Mutating a nanobody against a RelE/ParE family toxin

The target is a type II toxin-antitoxin system RelE/ParE family toxin from a Chloroflexia bacterium.

Target sequence: MQSNIRLIITPDAETDIRDILRYTQEQWGRPQRNAYFAVLKQAARRIQSFPEIGRERESGVREYALRHHVVLYRFEGDTVSILRVMHPRRLRD

Starting nanobody, numbered sequentially along the chain: QVQLQESGGGLVQAGGSLRLSCAASGSISDDSIMTWYRQAPGKQREWVATMLNDDRTNYASSVEGRFTLSRDNAKNTVYLQMNSLKPEDTAVYYCNLQDDPDEYWGQGTQVTVSS

Here is the predicted structure of the unmutated complex.
Amino acid sequence: MQSNIRLIITPDAETDIRDILRYTQEQWGRPQRNAYFAVLKQAARRIQSFPEIGRERESGVREYALRHHVVLYRFEGDTVSILRVMHPRRLRD
Amino acid sequence: QVQLQESGGGLVQAGGSLRLSCAASGSISDDSIMTWYRQAPGKQREWVATMLNDDRTNYASSVEGRFTLSRDNAKNTVYLQMNSLKPEDTAVYYCNLQDDPDEYWGQGTQVTVSS
Repeated sequence: MQSNIRLIITPDAETDIRDILRYTQEQWGRPQRNAYFAVLKQAARRIQSFPEIGRERESGVREYALRHHVVLYRFEGDTVSILRVMHPRRLRD
Repeated sequence: QVQLQESGGGLVQAGGSLRLSCAASGSISDDSIMTWYRQAPGKQREWVATMLNDDRTNYASSVEGRFTLSRDNAKNTVYLQMNSLKPEDTAVYYCNLQDDPDEYWGQGTQVTVSS
């Protein structure tokens, strides 16, 4: 099947997302978990649509910031690979 | 609840400059993210630049070095300074505010760059 930009979620990123959603549900309940999952899905689609939207950290790896997390991804050729979803290194109080 | 208003568009000759504003009305968090997009007639919407909540900025390769973002927190306004404008910069420019889980779009401001 032909595609302009492929989107791949790596096993590490899948684990990150599952852990985030589990924590969110434990702290704030299922509705908040579902709302945040929608935010993460929209972030992935936005990166797929605009692969250069993330700030370049190092050659080939980019950082797309969300309010509570950072999405690390690689864009090479016609493929976006979501590598990690992690808390920002510095949290604002 | 939040409304975005772009302004500052207009007609300018190639090589000229314009400053776009995106003013937010209403209550937004200090963690919000402001992004500029543009859309030329017959083309897909294109990402232009993003202002992160810590004032870090990121630019599309097509505008880097020519466009600069800045912010006035007292006015809840983000500015896009566009220098060395080219005819290919002609588009409707839209601002987007991401204040998760909420997202807001302005209605756009026209920028036309003539030769």

All structures and binding outcomes here are computational estimates, and none has been measured.

The first mutant combines Q98D and D100G in CDR3, and predicted binding is sharply reduced. In the parent sequence, Gln98 hydrogen-bonds to the target's Arg46 and Tyr64, while Asp100 lies against the target's Val39 and Arg67 and forms backbone hydrogen bonds with the latter. Aspartate has less reach than glutamine and glycine has no side chain, so either change could loosen the loop. The mutant cannot be placed reliably, leaving its new contacts unknown.

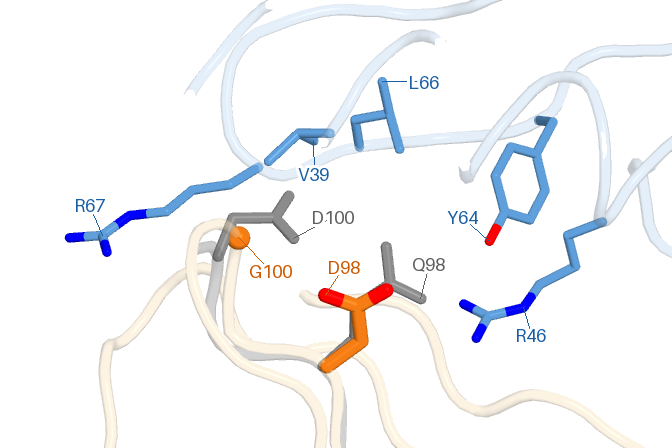
Q98D and D100G overlaid on the parent's pose near target Arg46, Tyr64 and Arg67, with old side chains gray, new ones orange and target residues blue. In every panel, a dashed line is a polar contact in that particular model; the text follows the consensus of the predictions, so the two can differ.

With S29N in CDR1 and N58I in CDR2, computed binding goes down steeply. The nanobody's Ser29 only grazes the target's Arg67, but its Asn58 hydrogen-bonds to the target backbone at Glu52, Ile53 and Gly54 and rests against Arg55. An isoleucine side chain cannot make such bonds. That makes N58I the likelier cause, though the mutations are not separated and no dependable pose emerges.

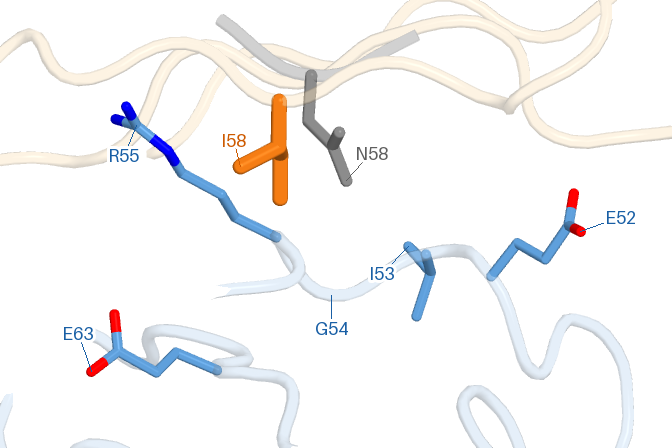
N58I beside target Glu52, Ile53, Gly54 and Arg55.

The CDR3 pair D99S and D100I ranks far lower than the parent sequence. The nanobody's Asp99 forms a salt bridge with the target's Arg67, which its Asp100 also holds. The mutant removes both negative charges and adds a branched hydrophobic group, plausibly a poor match for that arginine. Its position on the target is uncertain.

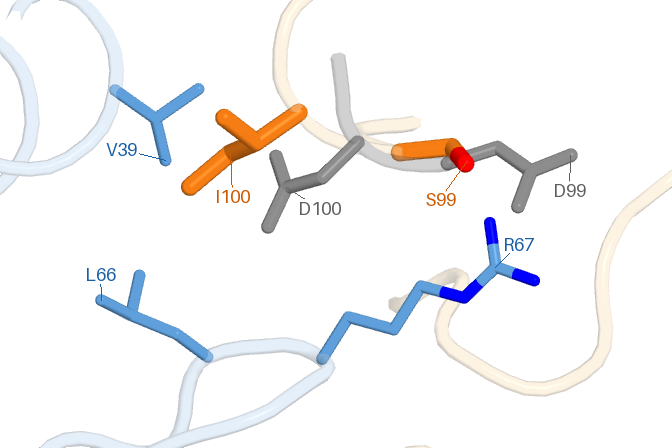
D99S and D100I overlaid on the parent's pose near target Val39, Leu66 and Arg67.

When R56Q in CDR2 accompanies D100Y, predicted affinity falls a long way. The nanobody's Arg56 has mixed surroundings, lying against the like-charged target Arg55 while pairing with target Glu63. Glutamine would remove both the repulsion and the salt bridge, and tyrosine may be too bulky for the site Asp100 occupies. Without a trustworthy model, neither explanation can be preferred.

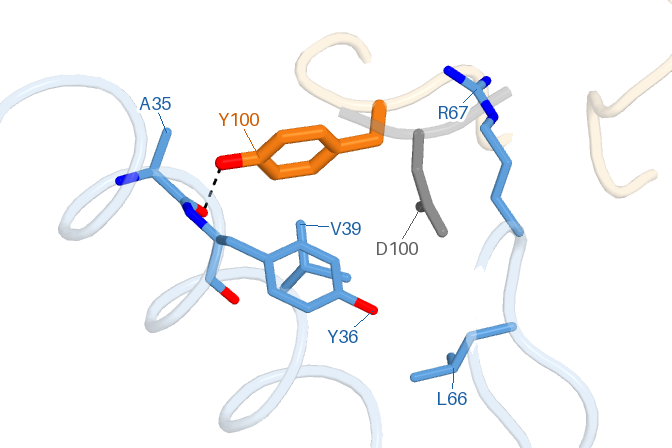
D100Y among target Ala35, Tyr36, Val39, Leu66 and Arg67.

Next come S29A and P101L in CDR3, and the modelled interface deteriorates. Both original residues are marginal: Ser29 brushes the target's Arg67 and Pro101 its Val39. These contacts do not explain the result, and the mutant's pose is unresolved. Proline restricts the backbone, so replacing it may disturb the shape of CDR3.

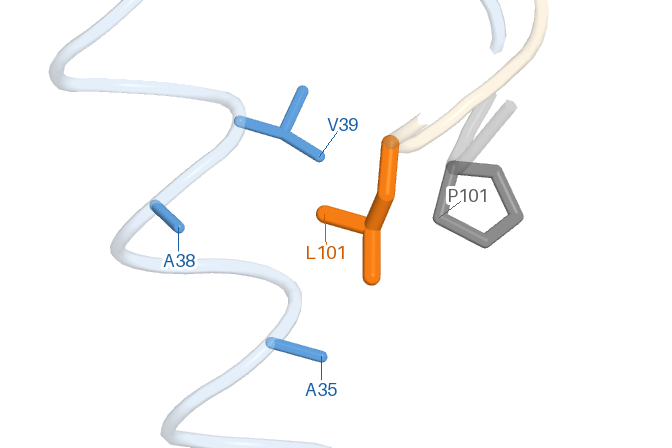
P101L near target Ala35, Ala38 and Val39.

For N58D with N96D in CDR3, predicted binding is greatly reduced. The nanobody's Asn96 has no persistent contact with the target. At position 58, aspartate keeps the size of asparagine but loses the amide that can donate hydrogen bonds to the target backbone, and it brings a negative charge near the target's Glu52. This could account for the loss, although no reliable pose is obtained and N96D may contribute.

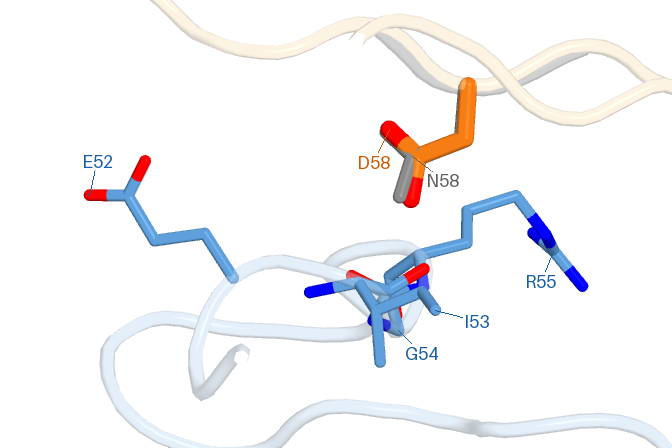
N58D overlaid on the parent's pose beside target Glu52, Ile53, Gly54 and Arg55.

The mutant carrying Q98E and E103D, both in CDR3, ranks lower. The nanobody's Glu103 hydrogen-bonds to Gln42 and forms a salt bridge with Arg46, both on a target helix. Aspartate shortens that reach, while Q98E exchanges an amide that can donate hydrogen bonds for a carboxylate that cannot. The new contacts are uncertain, but extra negative charge near the target's Arg46 is evidently not enough.

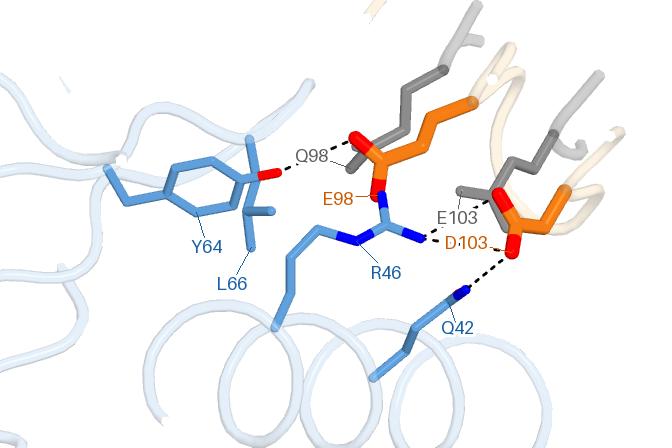
Q98E and E103D with target Gln42, Arg46, Tyr64 and Leu66.

Pairing D100G with E103D also makes computed binding go down. One mutation removes the side chain lying against the target's Val39 and Arg67, and the other shortens the one reaching its Gln42 and Arg46. CDR3 may thus be weakened on both sides, though the mutant has no well-defined placement to confirm it.

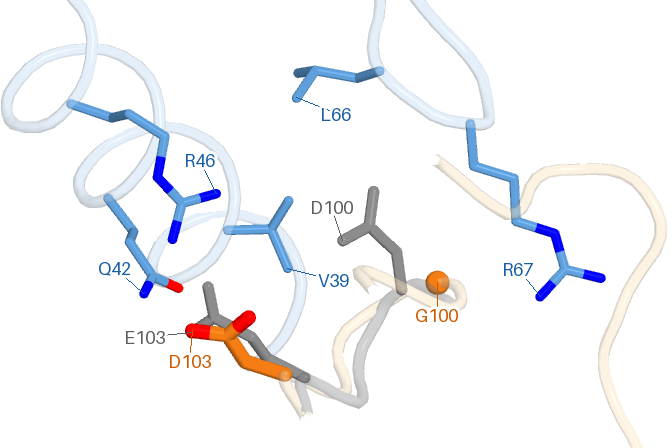
D100G and E103D overlaid on the parent's pose near target Val39, Gln42, Arg46 and Arg67.

With L52F in CDR2 and D99E, predicted affinity rises. Where the nanobody's Leu52 touches only the target's Ala65, Phe52 spreads across Arg55, Tyr64 and Ala65, as a flat ring can on the face of a sheet. Glu99, meanwhile, loses the salt bridge to target Arg67 and makes no lasting contact. The broader packing is the probable source of the gain, although L52F is not tested alone. This mutant becomes the parent sequence.

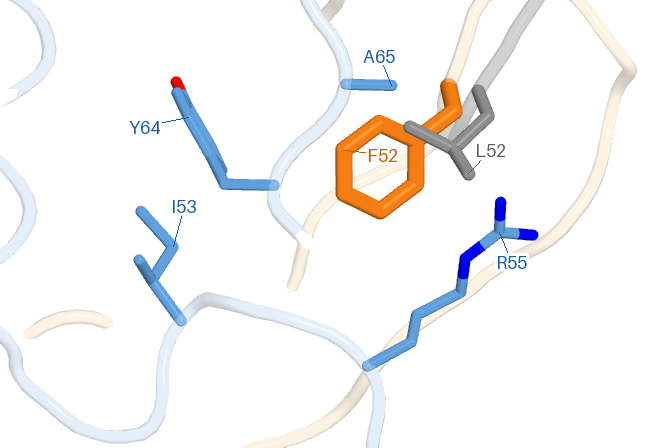
L52F with target Ile53, Arg55, Tyr64 and Ala65.

On this background, R56D with E103Y ranks lower. Reversing the charge at nanobody position 56 might be expected to suit the adjacent target Arg55, but tyrosine at 103 cannot keep the glutamate's salt bridge to target Arg46. The pose is unreliable, so any benefit of the charge reversal remains unknown.

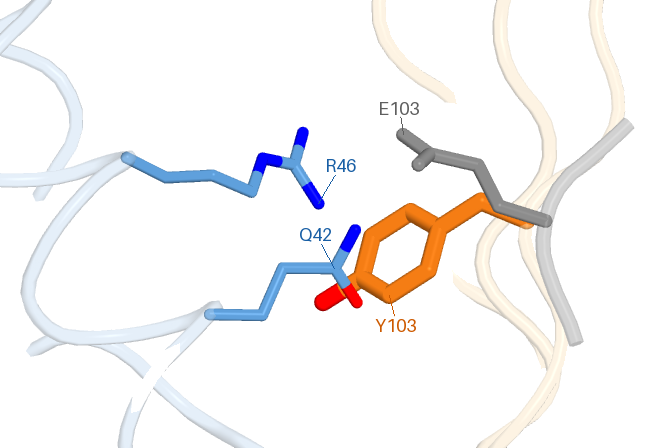
E103Y near target Gln42 and Arg46.

The mutations N53S in CDR2 and E99W follow, and the modelled interface improves. Neither asparagine nor serine at position 53 holds a steady contact. Trp99, however, lies against the target's Arg67, which Glu99 did not engage. An indole ring offers arginine a broad surface and a possible cation-pi interaction, making it the likelier contributor. Both mutations enter the parent sequence.

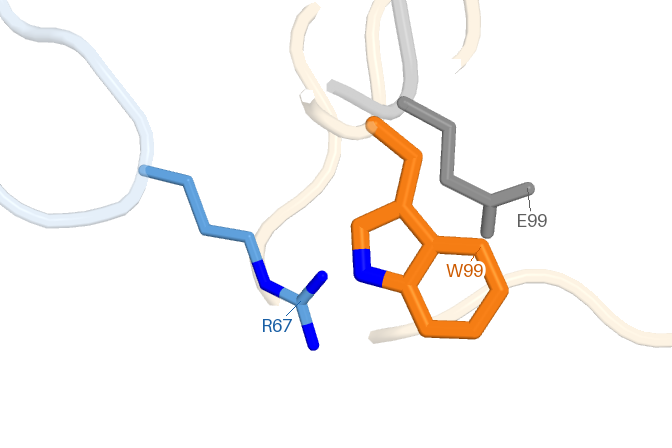
E99W beside target Arg67.

Combining S32A in CDR1 with W99D makes computed binding go down. Nanobody residue 32 has no stable contact before or after. Asp99 restores the original salt bridge to the target's Arg67 at the expense of the tryptophan's packing. Unless S32A acts indirectly, this exchange suggests that covering the arginine is worth more here than pairing with its charge.

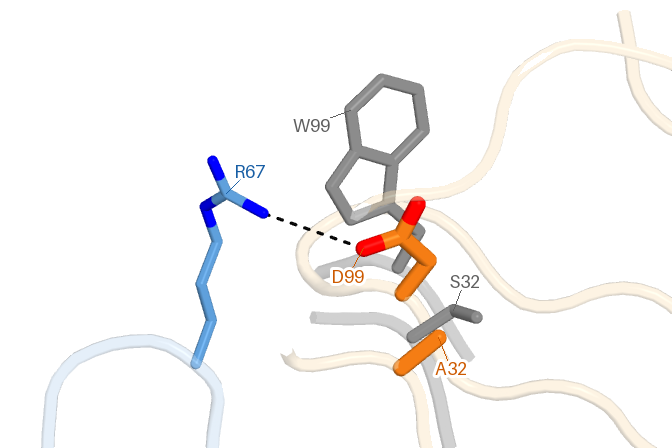
W99D and S32A, shown with target Arg67.

With E103D alone, predicted affinity falls sharply. Asp103 retains the salt bridge to the target's Arg46 but loses the hydrogen bond to its Gln42. Since the charge is unchanged, length appears to matter: the additional methylene of glutamate lets one side chain serve both helix residues. The drop is milder in the earlier double mutants containing E103D, so its size seems to depend on context.

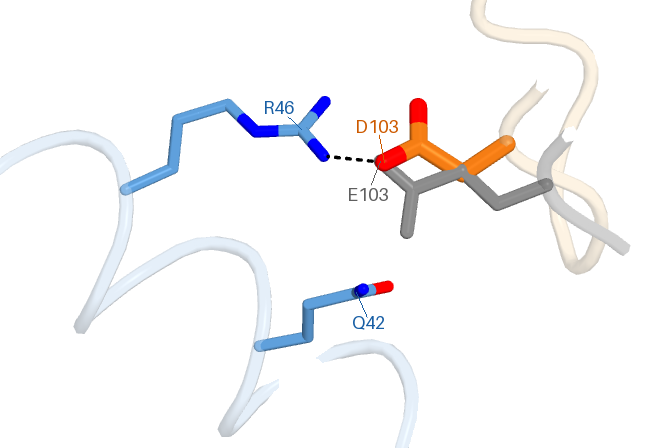
E103D with target Gln42 and Arg46.

The mutant with N58E and D100Q ranks far lower. Both side chains grow longer, and the pose becomes uncertain. Glutamate cannot donate the hydrogen bonds that Asn58 can offer the target's Glu52 to Gly54 backbone, and glutamine removes the charge beside the target's Arg67. Either could be responsible.

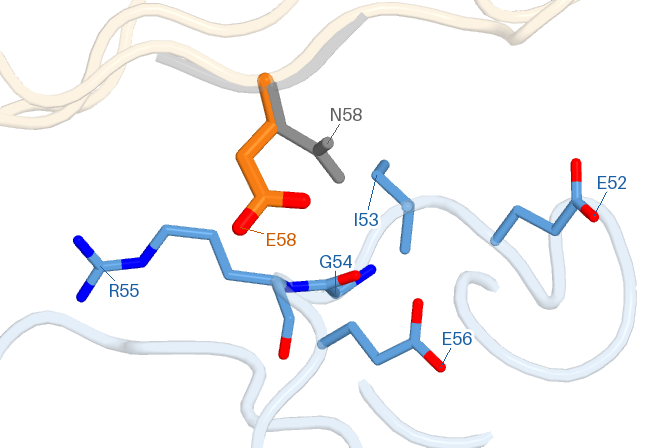
N58E overlaid on the parent's pose near target Glu52, Ile53, Gly54, Arg55 and Glu56.

After I33Y in CDR1 and F52M, the modelled interface deteriorates badly. In the parent sequence, Ile33 sits at the edge of the target's Ala65 and Leu66, and Phe52 covers its Arg55, Tyr64 and Ala65. Tyrosine may crowd this region, while flexible methionine gives up the flat ring. No credible pose is available to distinguish the two.

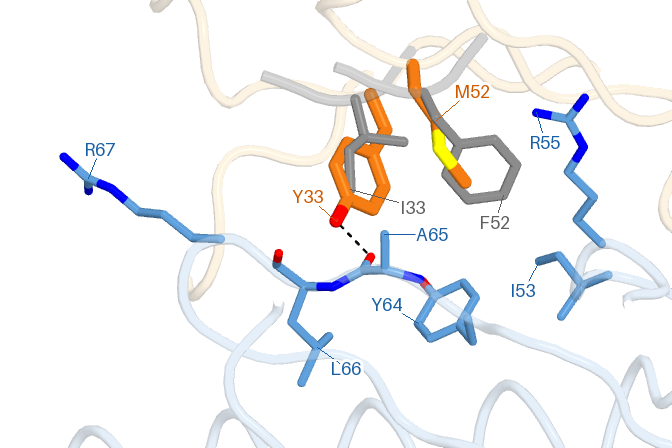
I33Y and F52M with target Arg55, Tyr64, Ala65, Leu66 and Arg67.

For the CDR2 pair D54L and R56Q, predicted binding is much reduced. In the current parent sequence, Asp54 forms a salt bridge with the target's Arg55, and Arg56 lies against that same residue. Both charges disappear, and the mutant cannot be positioned with confidence. Every mutant lacking Arg56 has ranked lower, which hints that it is useful despite the repulsion, but each carries a second mutation.

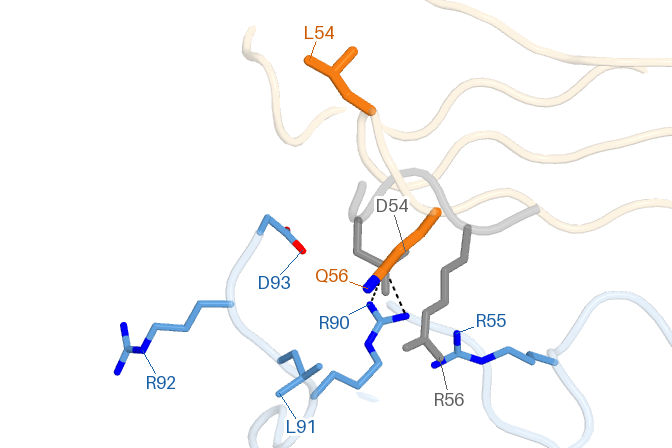
D54L and R56Q near target Arg55, Arg90, Leu91, Arg92 and Asp93.

D100G by itself makes computed binding go down. Gly100 only skims the target's Val39 and Gln42, and the packing and backbone hydrogen bonds with Arg67 are gone. CDR3 seems to resettle: its Asn96 now bonds to target Arg46 and its Pro101 engages Val39 and Gln42, while Glu103 loses its bond to Gln42. The new contacts do not compensate, suggesting that Asp100 helps hold the loop in register.

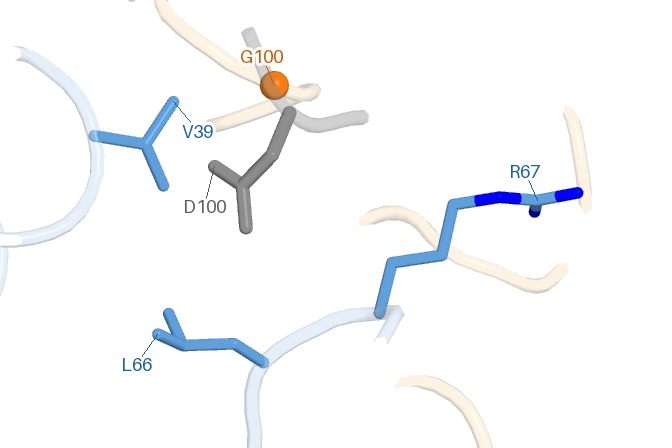
D100G with target Val39, Leu66 and Arg67.

With the single mutation D54Y, predicted binding is improved. The salt bridge from Asp54 to the target's Arg55 is lost, and Tyr54 makes no steady contact of its own. Elsewhere, the nanobody's framework Tyr37 gains a hydrogen bond to target Arg46, and the backbone of its Thr57 gains one to Arg55. The benefit therefore appears indirect, perhaps from a small shift in seating. It also suggests that losing this salt bridge does not alone explain the result for D54L with R56Q. The mutation is kept.

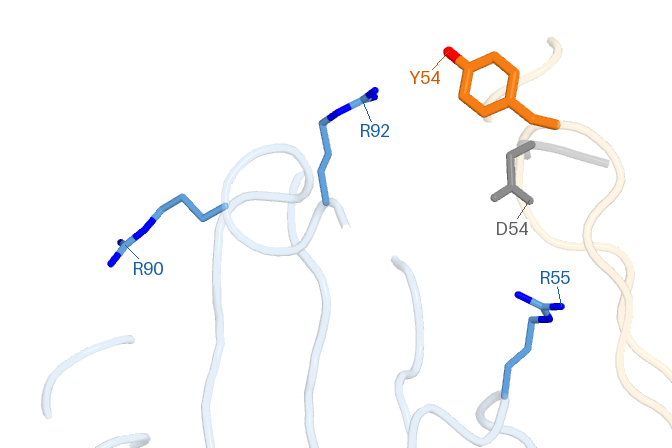
D54Y near target Arg55, Arg90 and Arg92.

The best design carries L52F, N53S, D54Y and D99W relative to the start. It ranks far higher than the starting nanobody, and its interface is predicted with moderate confidence.

Final sequence: QVQLQESGGGLVQAGGSLRLSCAASGSISDDSIMTWYRQAPGKQREWVATMFSYDRTNYASSVEGRFTLSRDNAKNTVYLQMNSLKPEDTAVYYCNLQWDPDEYWGQGTQVTVSS

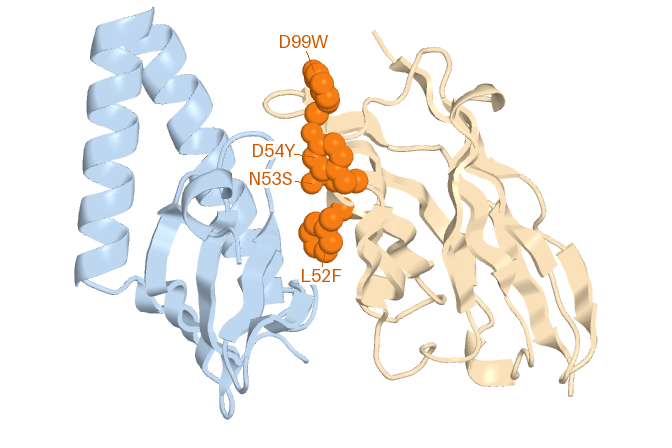
The final complex, with the target pale blue, the nanobody pale orange and side chains that differ from the start shown as orange spheres.

The predictions favor a binder that combines aromatic packing with polar side chains of the appropriate length. Phenylalanine at nanobody position 52 covers the target's strand residues Arg55, Tyr64 and Ala65, and tryptophan at 99 covers its loop residue Arg67, which Asp31 and Asp100 also hold. The target's helix is best met by Glu103, reaching Gln42 and Arg46, with Gln98 linking Arg46 to Tyr64. The target loop from Phe50 to Gly54 takes the framework rings of Tyr37 and Trp47 and the amide of Asn58. Tyrosine is favored over aspartate at 54, apparently indirectly.

The clearest things to avoid are shortening Glu103 and removing the side chain of Asp100. Replacing Asn58, Gln98 or Arg56 also looks unfavorable, though that evidence comes only from double mutants. A salt bridge need not be preserved for its own sake, since at nanobody positions 54 and 99 the higher-ranking designs do without one.